Our target was a TetR family transcriptional regulator from Streptococcus: MSYFEERFQQIYEKFLFSLKIYSYDSSRREACYQDCLGEMDSLFLRHDTHDLFAKKLLDCKNAFQRKVKKAYLGI

We started from this nanobody, numbered sequentially along its chain: QVQLQESGGGLVQAGGSLRLSCKASGITSSFYIVTWYRQAPGKERELVALITSSGLTYTVDSVKGRFTISRDNVQNTVYLEMNNLKPEDTAVYYCNALEVNSLVEYWGQGTQVTVSS

In silico complex, binder last:
């Protein structure tokens, strides 16, 4: 879990970095948002888990994607 | 409370160098994006450079190759090294810290940089 949390955090911080750079370009901000969501989905899908950890990993991904959406709408 | 203090500003001749520091106190999180902004009289504040907690950096094209942002996590200090300064770099320079999980922003009071021709 700490490995995946660290990876999701890195993807999230890269997204925030991009939002600050593209503060006046709504088209690039939307592309960065969709790319961020997609990168988190890809990280989840690459890890073939079939048990309780699959549920926890999905919950972690969804929690991070909610943070991403909150940041996108607020900054 | 997080507080940011800029230092290192001053008067310098064109072609000269300065190093700005942004020292943070009261930091309880390890996840901050630190951004340097500048604002010249009569102009809008503009982003100059930023650095993430992991050390990813960006500098705007107008200062690329002349300004370098870096951080020292032991001293909780972010630096902006400014070389080959030009009169158009004259501005008040502000540091900003964004705590990435809460999205709370903190601002320093600014430091004046004046580049004489």
């Amino acid at each position: 879990m700490s490995y995946f949390e660290e990876r999701f955090q890195q993807i999230y911080e890269k997204f925030l970095f991009s939002l600050k750079i593209y503060s006046y370009d709504s088209s690039r901000r939307e592309a960065c948002y969709q790319d961020c969501l997609g990168e988190m989905d890809s990280l989840f899908l690459r890890h073939d888990t079939h048990d309780l950890f699959a549920k926890k990993l999905l919950d972690c991904k969804n929690a991070f994607q909610r943070k991403v959406k909150k940041a996108y709408l607020g900054i | 409370q997080v507080q940011l203090q800029e230092s290192g500003g001053g008067l310098v001749q064109a072609g000269g160098s300065l190093r700005l520091s942004c020292k943070a106190s009261g930091i309880t999180s390890s996840f901050y994006i630190v951004t340097w902004y500048r604002q010249a009289p009569g102009k809008e504040r503009e982003l100059v450079a930023l650095i993430t907690s992991s050390g990813l950096t960006y500098t705007v094209d107008s200062v690329k190759g002349r300004f370098t942002i870096s951080r020292d996590n032991v001293q909780n200090t972010v630096y902006l090294e400014m070389n080959n300064l030009k009169p158009e770099d004259t501005a008040v320079y502000y540091c900003n810290a964004l705590e990435v999980n809460s999205l709370v922003e903190y601002w320093g009071q600014g430091t004046q940089v004046t580049v004489s021709s």

Every structure and outcome here is a computed prediction, untested by experiment.

The first design carried L56F in CDR2, where the binder's leucine rested against target Phe17. The thing to know about L56F is that it weakened the predicted interaction. The new ring still met Phe17, but binder Thr52 no longer did, perhaps crowded out. The starting nanobody remained the reference, the best design so far, on which each new one was built.

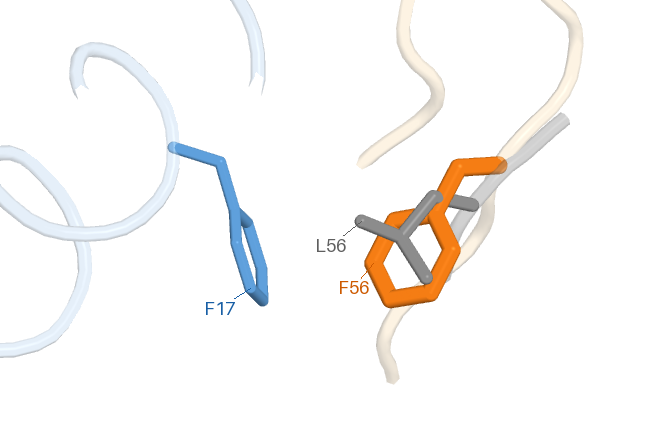
Here is L56F beside target Phe17, with the old side chain gray, the new one orange and target residues blue. Throughout, dashed lines are the polar contacts of just the one model drawn; some don't hold up in repeat predictions, and the text doesn't count them.

Next came T57I, at a CDR2 threonine that only grazed target Phe17. With T57I, the binder's modelled hold tightened, and this became the reference. Isoleucine also just brushed Phe17, so the benefit may have been indirect. Binder Leu56 and Leu103 now reached target Lys14 and Lys70, respectively, while binder Thr35 left target Lys20.

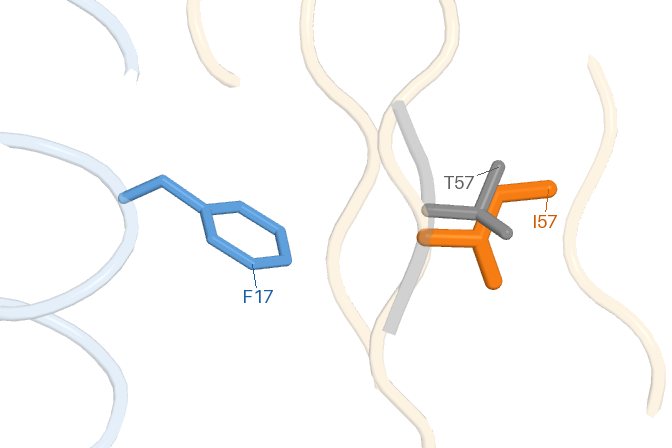
T57I appears next to target Phe17.

F31E/S54R changed Phe31 in CDR1, which skimmed target Glu13, and Ser54 in CDR2, which had no lasting contact. Compared with the reference, the pair produced tighter predicted binding, and both mutations were kept. Arg54 formed salt bridges with target Glu6 and Glu13 and lay against Gln10. That charge match probably outweighed placing Glu31 near the like-charged Glu13 and losing binder Val100's packing against target Tyr12.

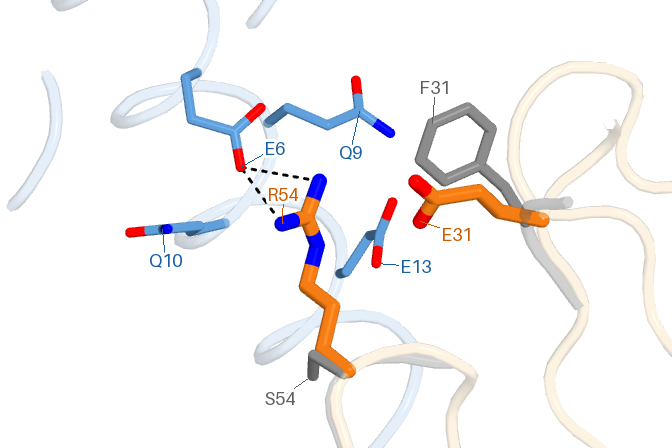
F31E/S54R is shown with target Glu6, Gln9, Gln10 and Glu13.

In CDR3, N96Y/V100F replaced an asparagine hydrogen-bonded to target Lys20 and a valine that touched target Glu13 and Leu16, its backbone bonding to Tyr12. What to know about this pair is that it greatly weakened the computed interaction. The binder could not be placed reliably, so no new contacts could explain why, though two aromatic rings may have been too bulky.

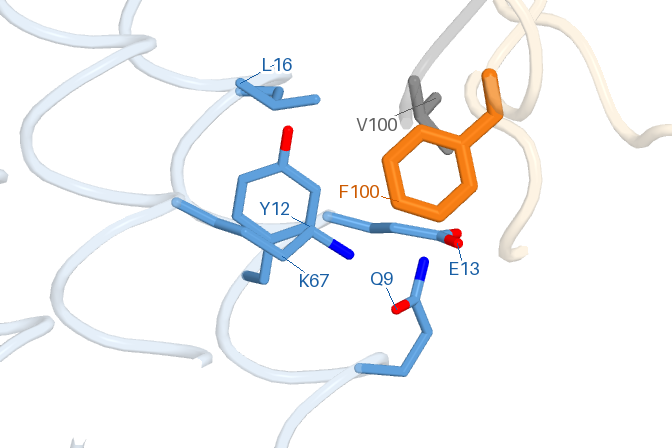
V100F is overlaid on the reference pose, near target Tyr12, Glu13 and Leu16.

Back in CDR2, R54N/Y58W changed the arginine bridging target Glu6 and Glu13 and a tyrosine lying on target Phe17 and Ile21. With these mutations, the predicted hold loosened sharply. Trp58 kept the tyrosine's partners, but Asn54 only brushed target Gln10 and Glu13, and binder Asn101 lost a hydrogen bond to target Gln9. The missing salt bridges seemed the likeliest cause, although tryptophan may have contributed.

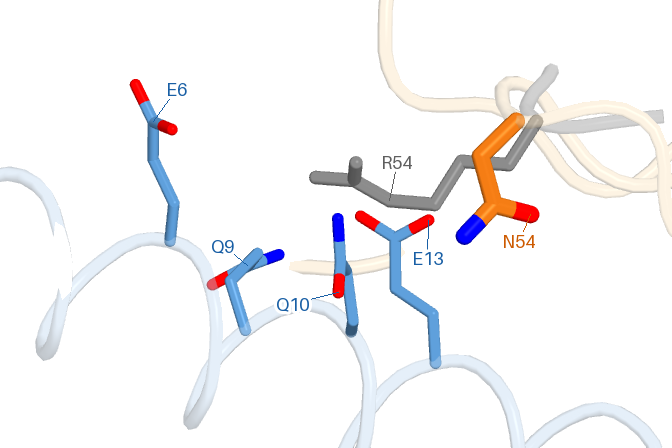
R54N faces target Glu6, Gln9, Gln10 and Glu13.

E31S/T52S altered the CDR1 glutamate near target Glu13 and a CDR2 threonine touching target Phe17. Against the reference, it produced tighter modelled binding and took its place. Ser31 hydrogen-bonded to Glu13, Ser52 stayed on Phe17, and binder Ile33 and Leu98 picked up target Phe17 and Lys20, respectively. Trading repulsion for a hydrogen bond plausibly helped, but neither serine was tried alone.

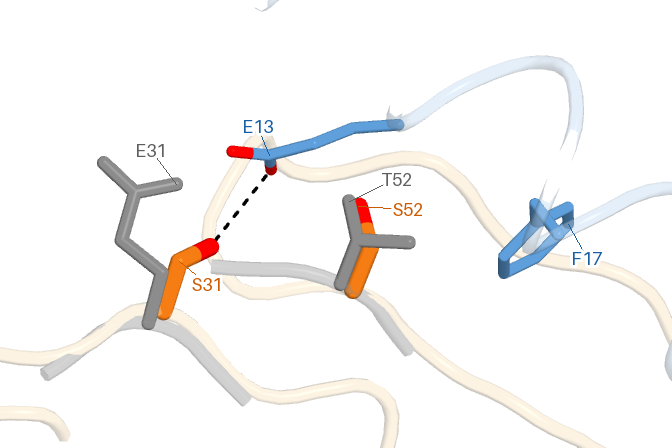
E31S/T52S sits beside target Glu13 and Phe17.

E105D shortened a CDR3 glutamate that formed a salt bridge with target Lys20. The thing to know here is that it left the predicted interaction about the same, and the reference stood. Aspartate made no stable target contact, suggesting that the bridge added little, as often happens when water competes for charged groups.

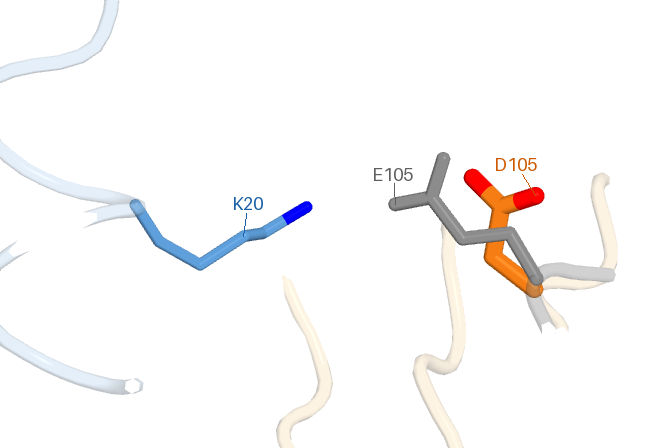
E105D is drawn with target Lys20.

S52D put an acid in CDR2, where serine met target Phe17. With S52D, the computed hold loosened. Aspartate still touched the ring, but binder Ser31 lost its bond to target Glu13, and binder Arg54 lost its bridge to target Glu6 and its packing against Glu13. An extra negative charge probably disturbed the network around those glutamates.

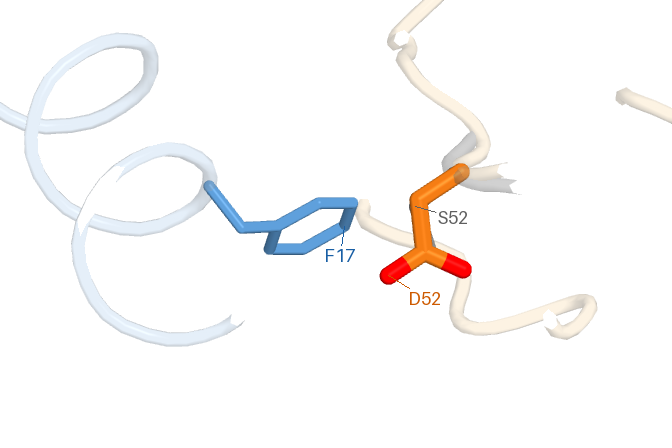
S52D lies next to target Phe17.

L56F/L103F replaced two leucines, one in CDR2 against target Lys14 and Phe17, the other in CDR3 against target Leu16 and Ala71. Relative to the reference, it produced looser predicted binding. Both rings kept those partners, and Phe103 added target Lys70 and Ile75. Since L56F had already hurt alone, it may have been responsible again, leaving the value of Phe103 unknown.

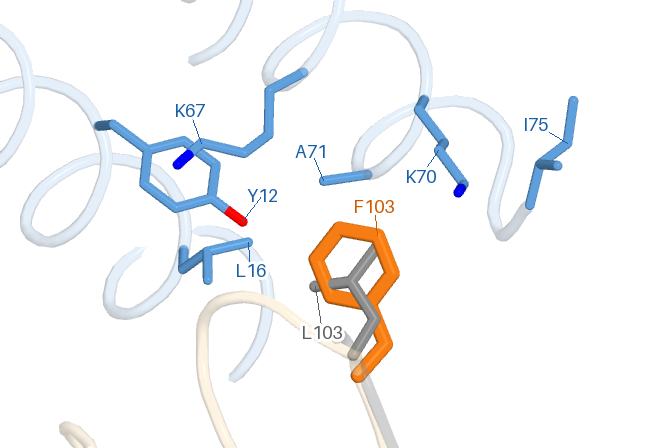
L103F is shown among target Leu16, Lys70, Ala71 and Ile75.

S31Y/I57W changed the CDR1 serine bonded to target Glu13 and the CDR2 isoleucine at the edge of target Phe17. The point about this pair is that it weakened the modelled interaction. Tyr31 hardly reached Glu13, and Trp57 remained marginal to Phe17. The lost hydrogen bond was a plausible cause, though tryptophan's bulk could also have mattered.

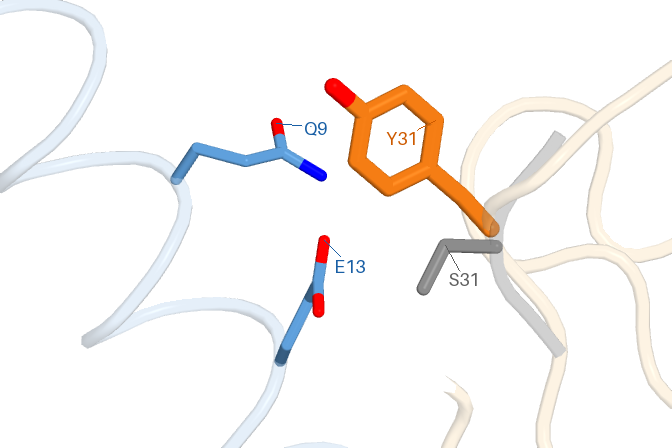
S31Y appears with target Gln9 and Glu13.

S31Y/Y58D replaced that same serine, the partner of target Glu13, and the CDR2 tyrosine covering target Phe17 and Ile21. With both mutations, the predicted hold slackened. Tyr31 again lacked the hydrogen bond. Asp58 retained both neighbors, but a charged group probably suited that greasy surface poorly. Either change could have contributed.

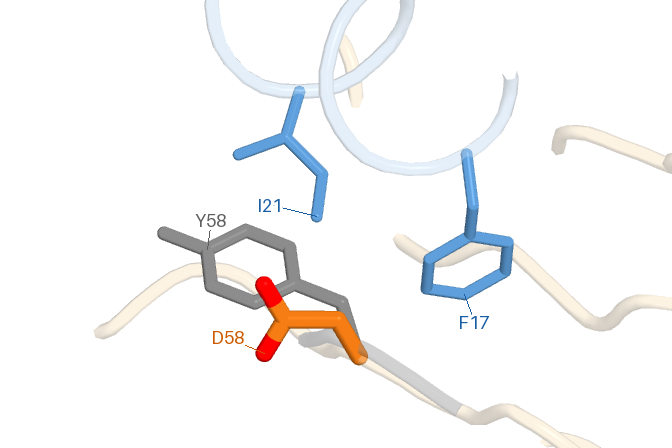
Y58D faces target Phe17 and Ile21.

L50W enlarged a CDR2 leucine nestled among target Phe17, Lys20 and Ile21. Compared with the reference, it produced far looser computed binding. The binder shifted, leaving Trp50 on target Lys14 and Phe17. Binder Ile33 and Ser52 moved from Phe17 to target Glu13, binder Leu47 met Phe17, and binder Ser31 lost its hydrogen bond. Tryptophan was apparently too large for the leucine's space.

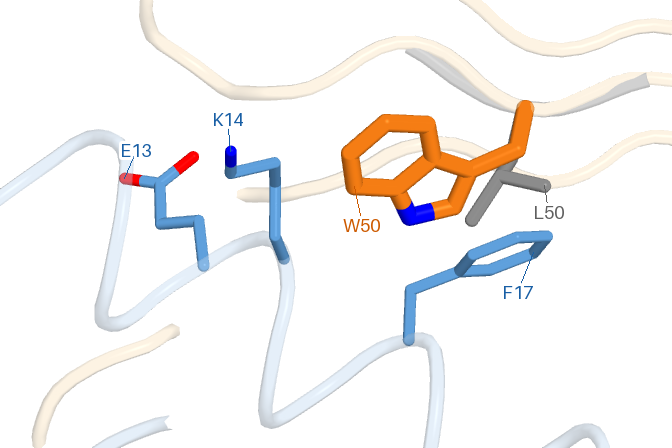
L50W is shown with target Glu13, Lys14 and Phe17, the old binder overlaid on the new pose.

I33L/V100A changed a CDR1 isoleucine on target Leu16 and Phe17 and the CDR3 valine on target Glu13 and Leu16. The thing to know about this design is that it weakened the predicted interaction. Leu33 added target Lys20, which binder Leu98 lost. Ala100 kept the backbone bond to target Tyr12 but fell short of Leu16. Either packing change might explain the result.

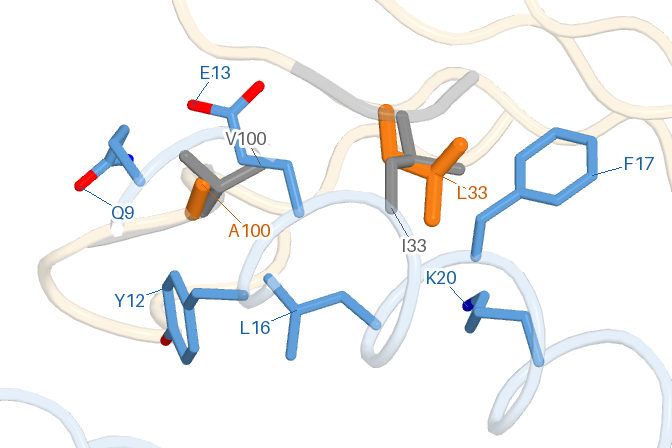
I33L/V100A is drawn with target Tyr12, Glu13, Leu16, Phe17 and Lys20.

I57L swapped isomers at the CDR2 position that skirted target Phe17. With I57L, the modelled hold was essentially unchanged, and isoleucine stayed. Leucine made the same glancing contact, so the exact branching seemed unimportant here.

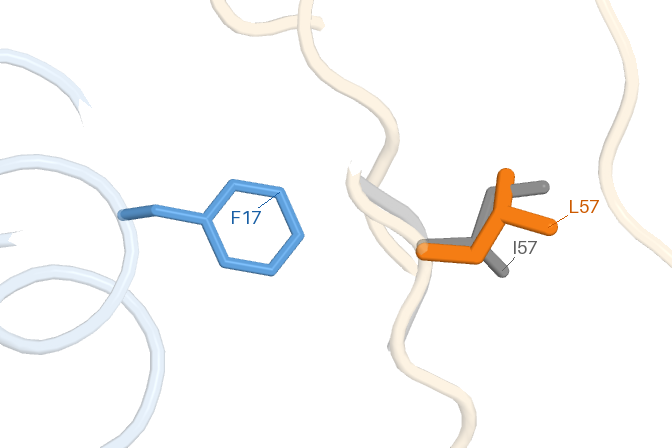
I57L sits near target Phe17.

S31Y/L98I altered the CDR1 serine bonded to target Glu13 and a CDR3 leucine leaning on target Lys20. Set against the reference, it produced looser predicted binding. Tyr31 once more gave up the bond, while Ile98 left Lys20 and only grazed target Ile75. Both losses may have counted, since S31Y was never tried by itself.

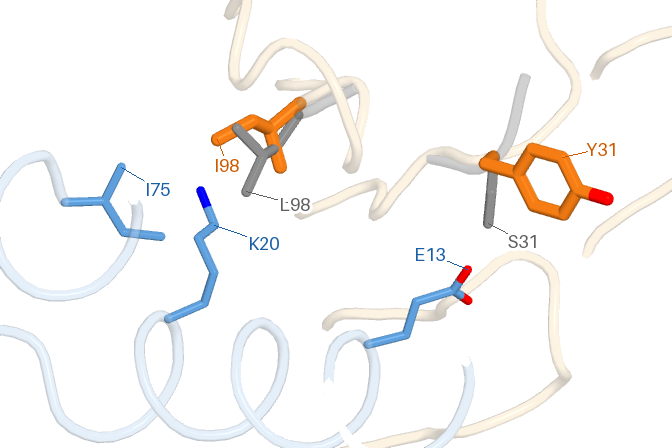
S31Y/L98I appears with target Glu13, Lys20 and Ile75.

N96P/V100Y changed the CDR3 asparagine bonded to target Lys20 and the valine resting on target Glu13 and Leu16. What to know about these mutations is that they weakened the computed interaction. Tyr100 preserved the valine's contacts, but Pro96 had no steady partner. Binder Ser31 and Asn101 also lost hydrogen bonds to target Glu13 and Gln9, and binder Leu56 left target Lys14. Proline lacks asparagine's side-chain amide and may also have distorted the loop.

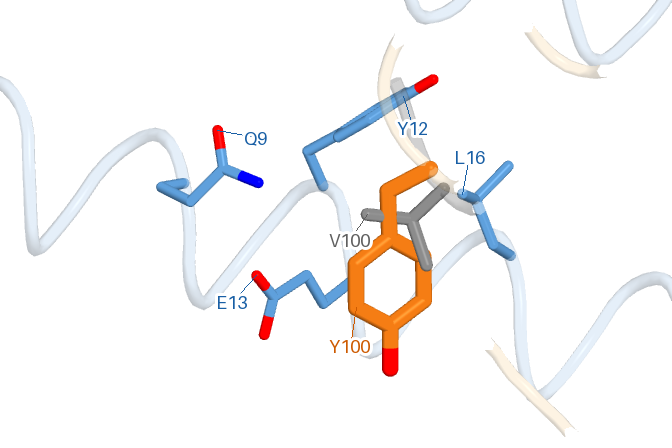
V100Y is shown beside target Gln9, Tyr12, Glu13 and Leu16.

L50F/E105A replaced the CDR2 leucine among target Phe17, Lys20 and Ile21 and the CDR3 glutamate paired with that lysine. With this pair, the predicted hold loosened greatly. Phe50 kept its neighbors, but binder Ala105, Asn96 and Leu98 lacked the earlier interactions with Lys20, which met binder Ile33 and Thr35 instead. Because E105D had shed the salt bridge at little cost, crowding by Phe50 was the likelier cause.

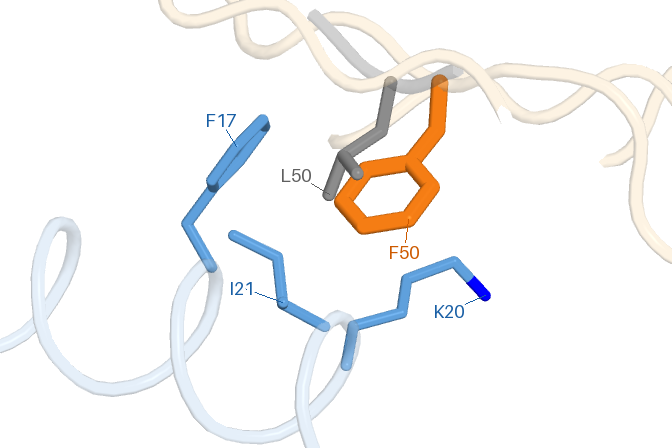
L50F lies among target Phe17, Lys20 and Ile21.

The best design overall carried F31S/T52S/S54R/T57I. It had a confidently modelled interface and was predicted to bind far better than the starting nanobody.

Its sequence was: QVQLQESGGGLVQAGGSLRLSCKASGITSSSYIVTWYRQAPGKERELVALISSRGLIYTVDSVKGRFTISRDNVQNTVYLEMNNLKPEDTAVYYCNALEVNSLVEYWGQGTQVTVSS

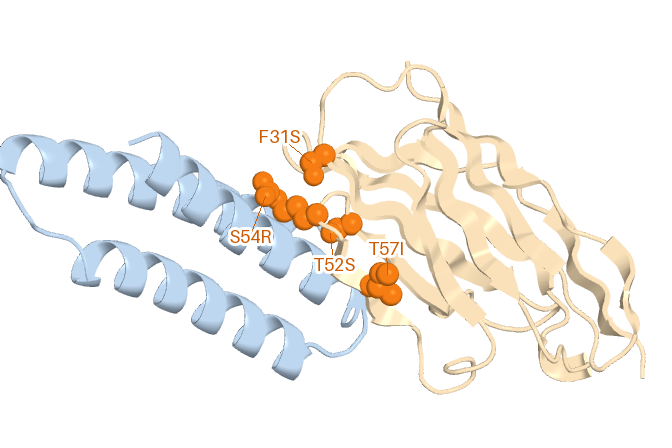
The whole final complex shows the target in pale blue, the binder in pale orange and side chains changed from the start as orange spheres.

So what did this target want? The predictions favored a positive charge and a small hydrogen-bond donor facing its acidic patch, with binder Arg54 bridging target Glu6 and Glu13 and binder Ser31 bonding to Glu13. Over target Leu16, Phe17 and Ile21, they favored a snug, largely hydrophobic cover from binder Ile33, Leu50, Leu56, Tyr58, Val100 and Leu103, with a small neutral residue at 52 and isoleucine or leucine at 57.

Around target Lys20, the favored design kept hydrogen bonds from binder Asn96 and framework Tyr37, plus packing from binder Leu98, while the salt bridge from binder Glu105 appeared dispensable.

The predictions argued against aromatic rings at binder positions 50 and 56 and an acid at 52. Less certainly, because those mutations came in pairs, they also disfavored tyrosine at 31, an acid at 58, losing the charge at 54, and replacing Asn96 or Val100. In these models, fit and matching charge seemed to count for more than added bulk.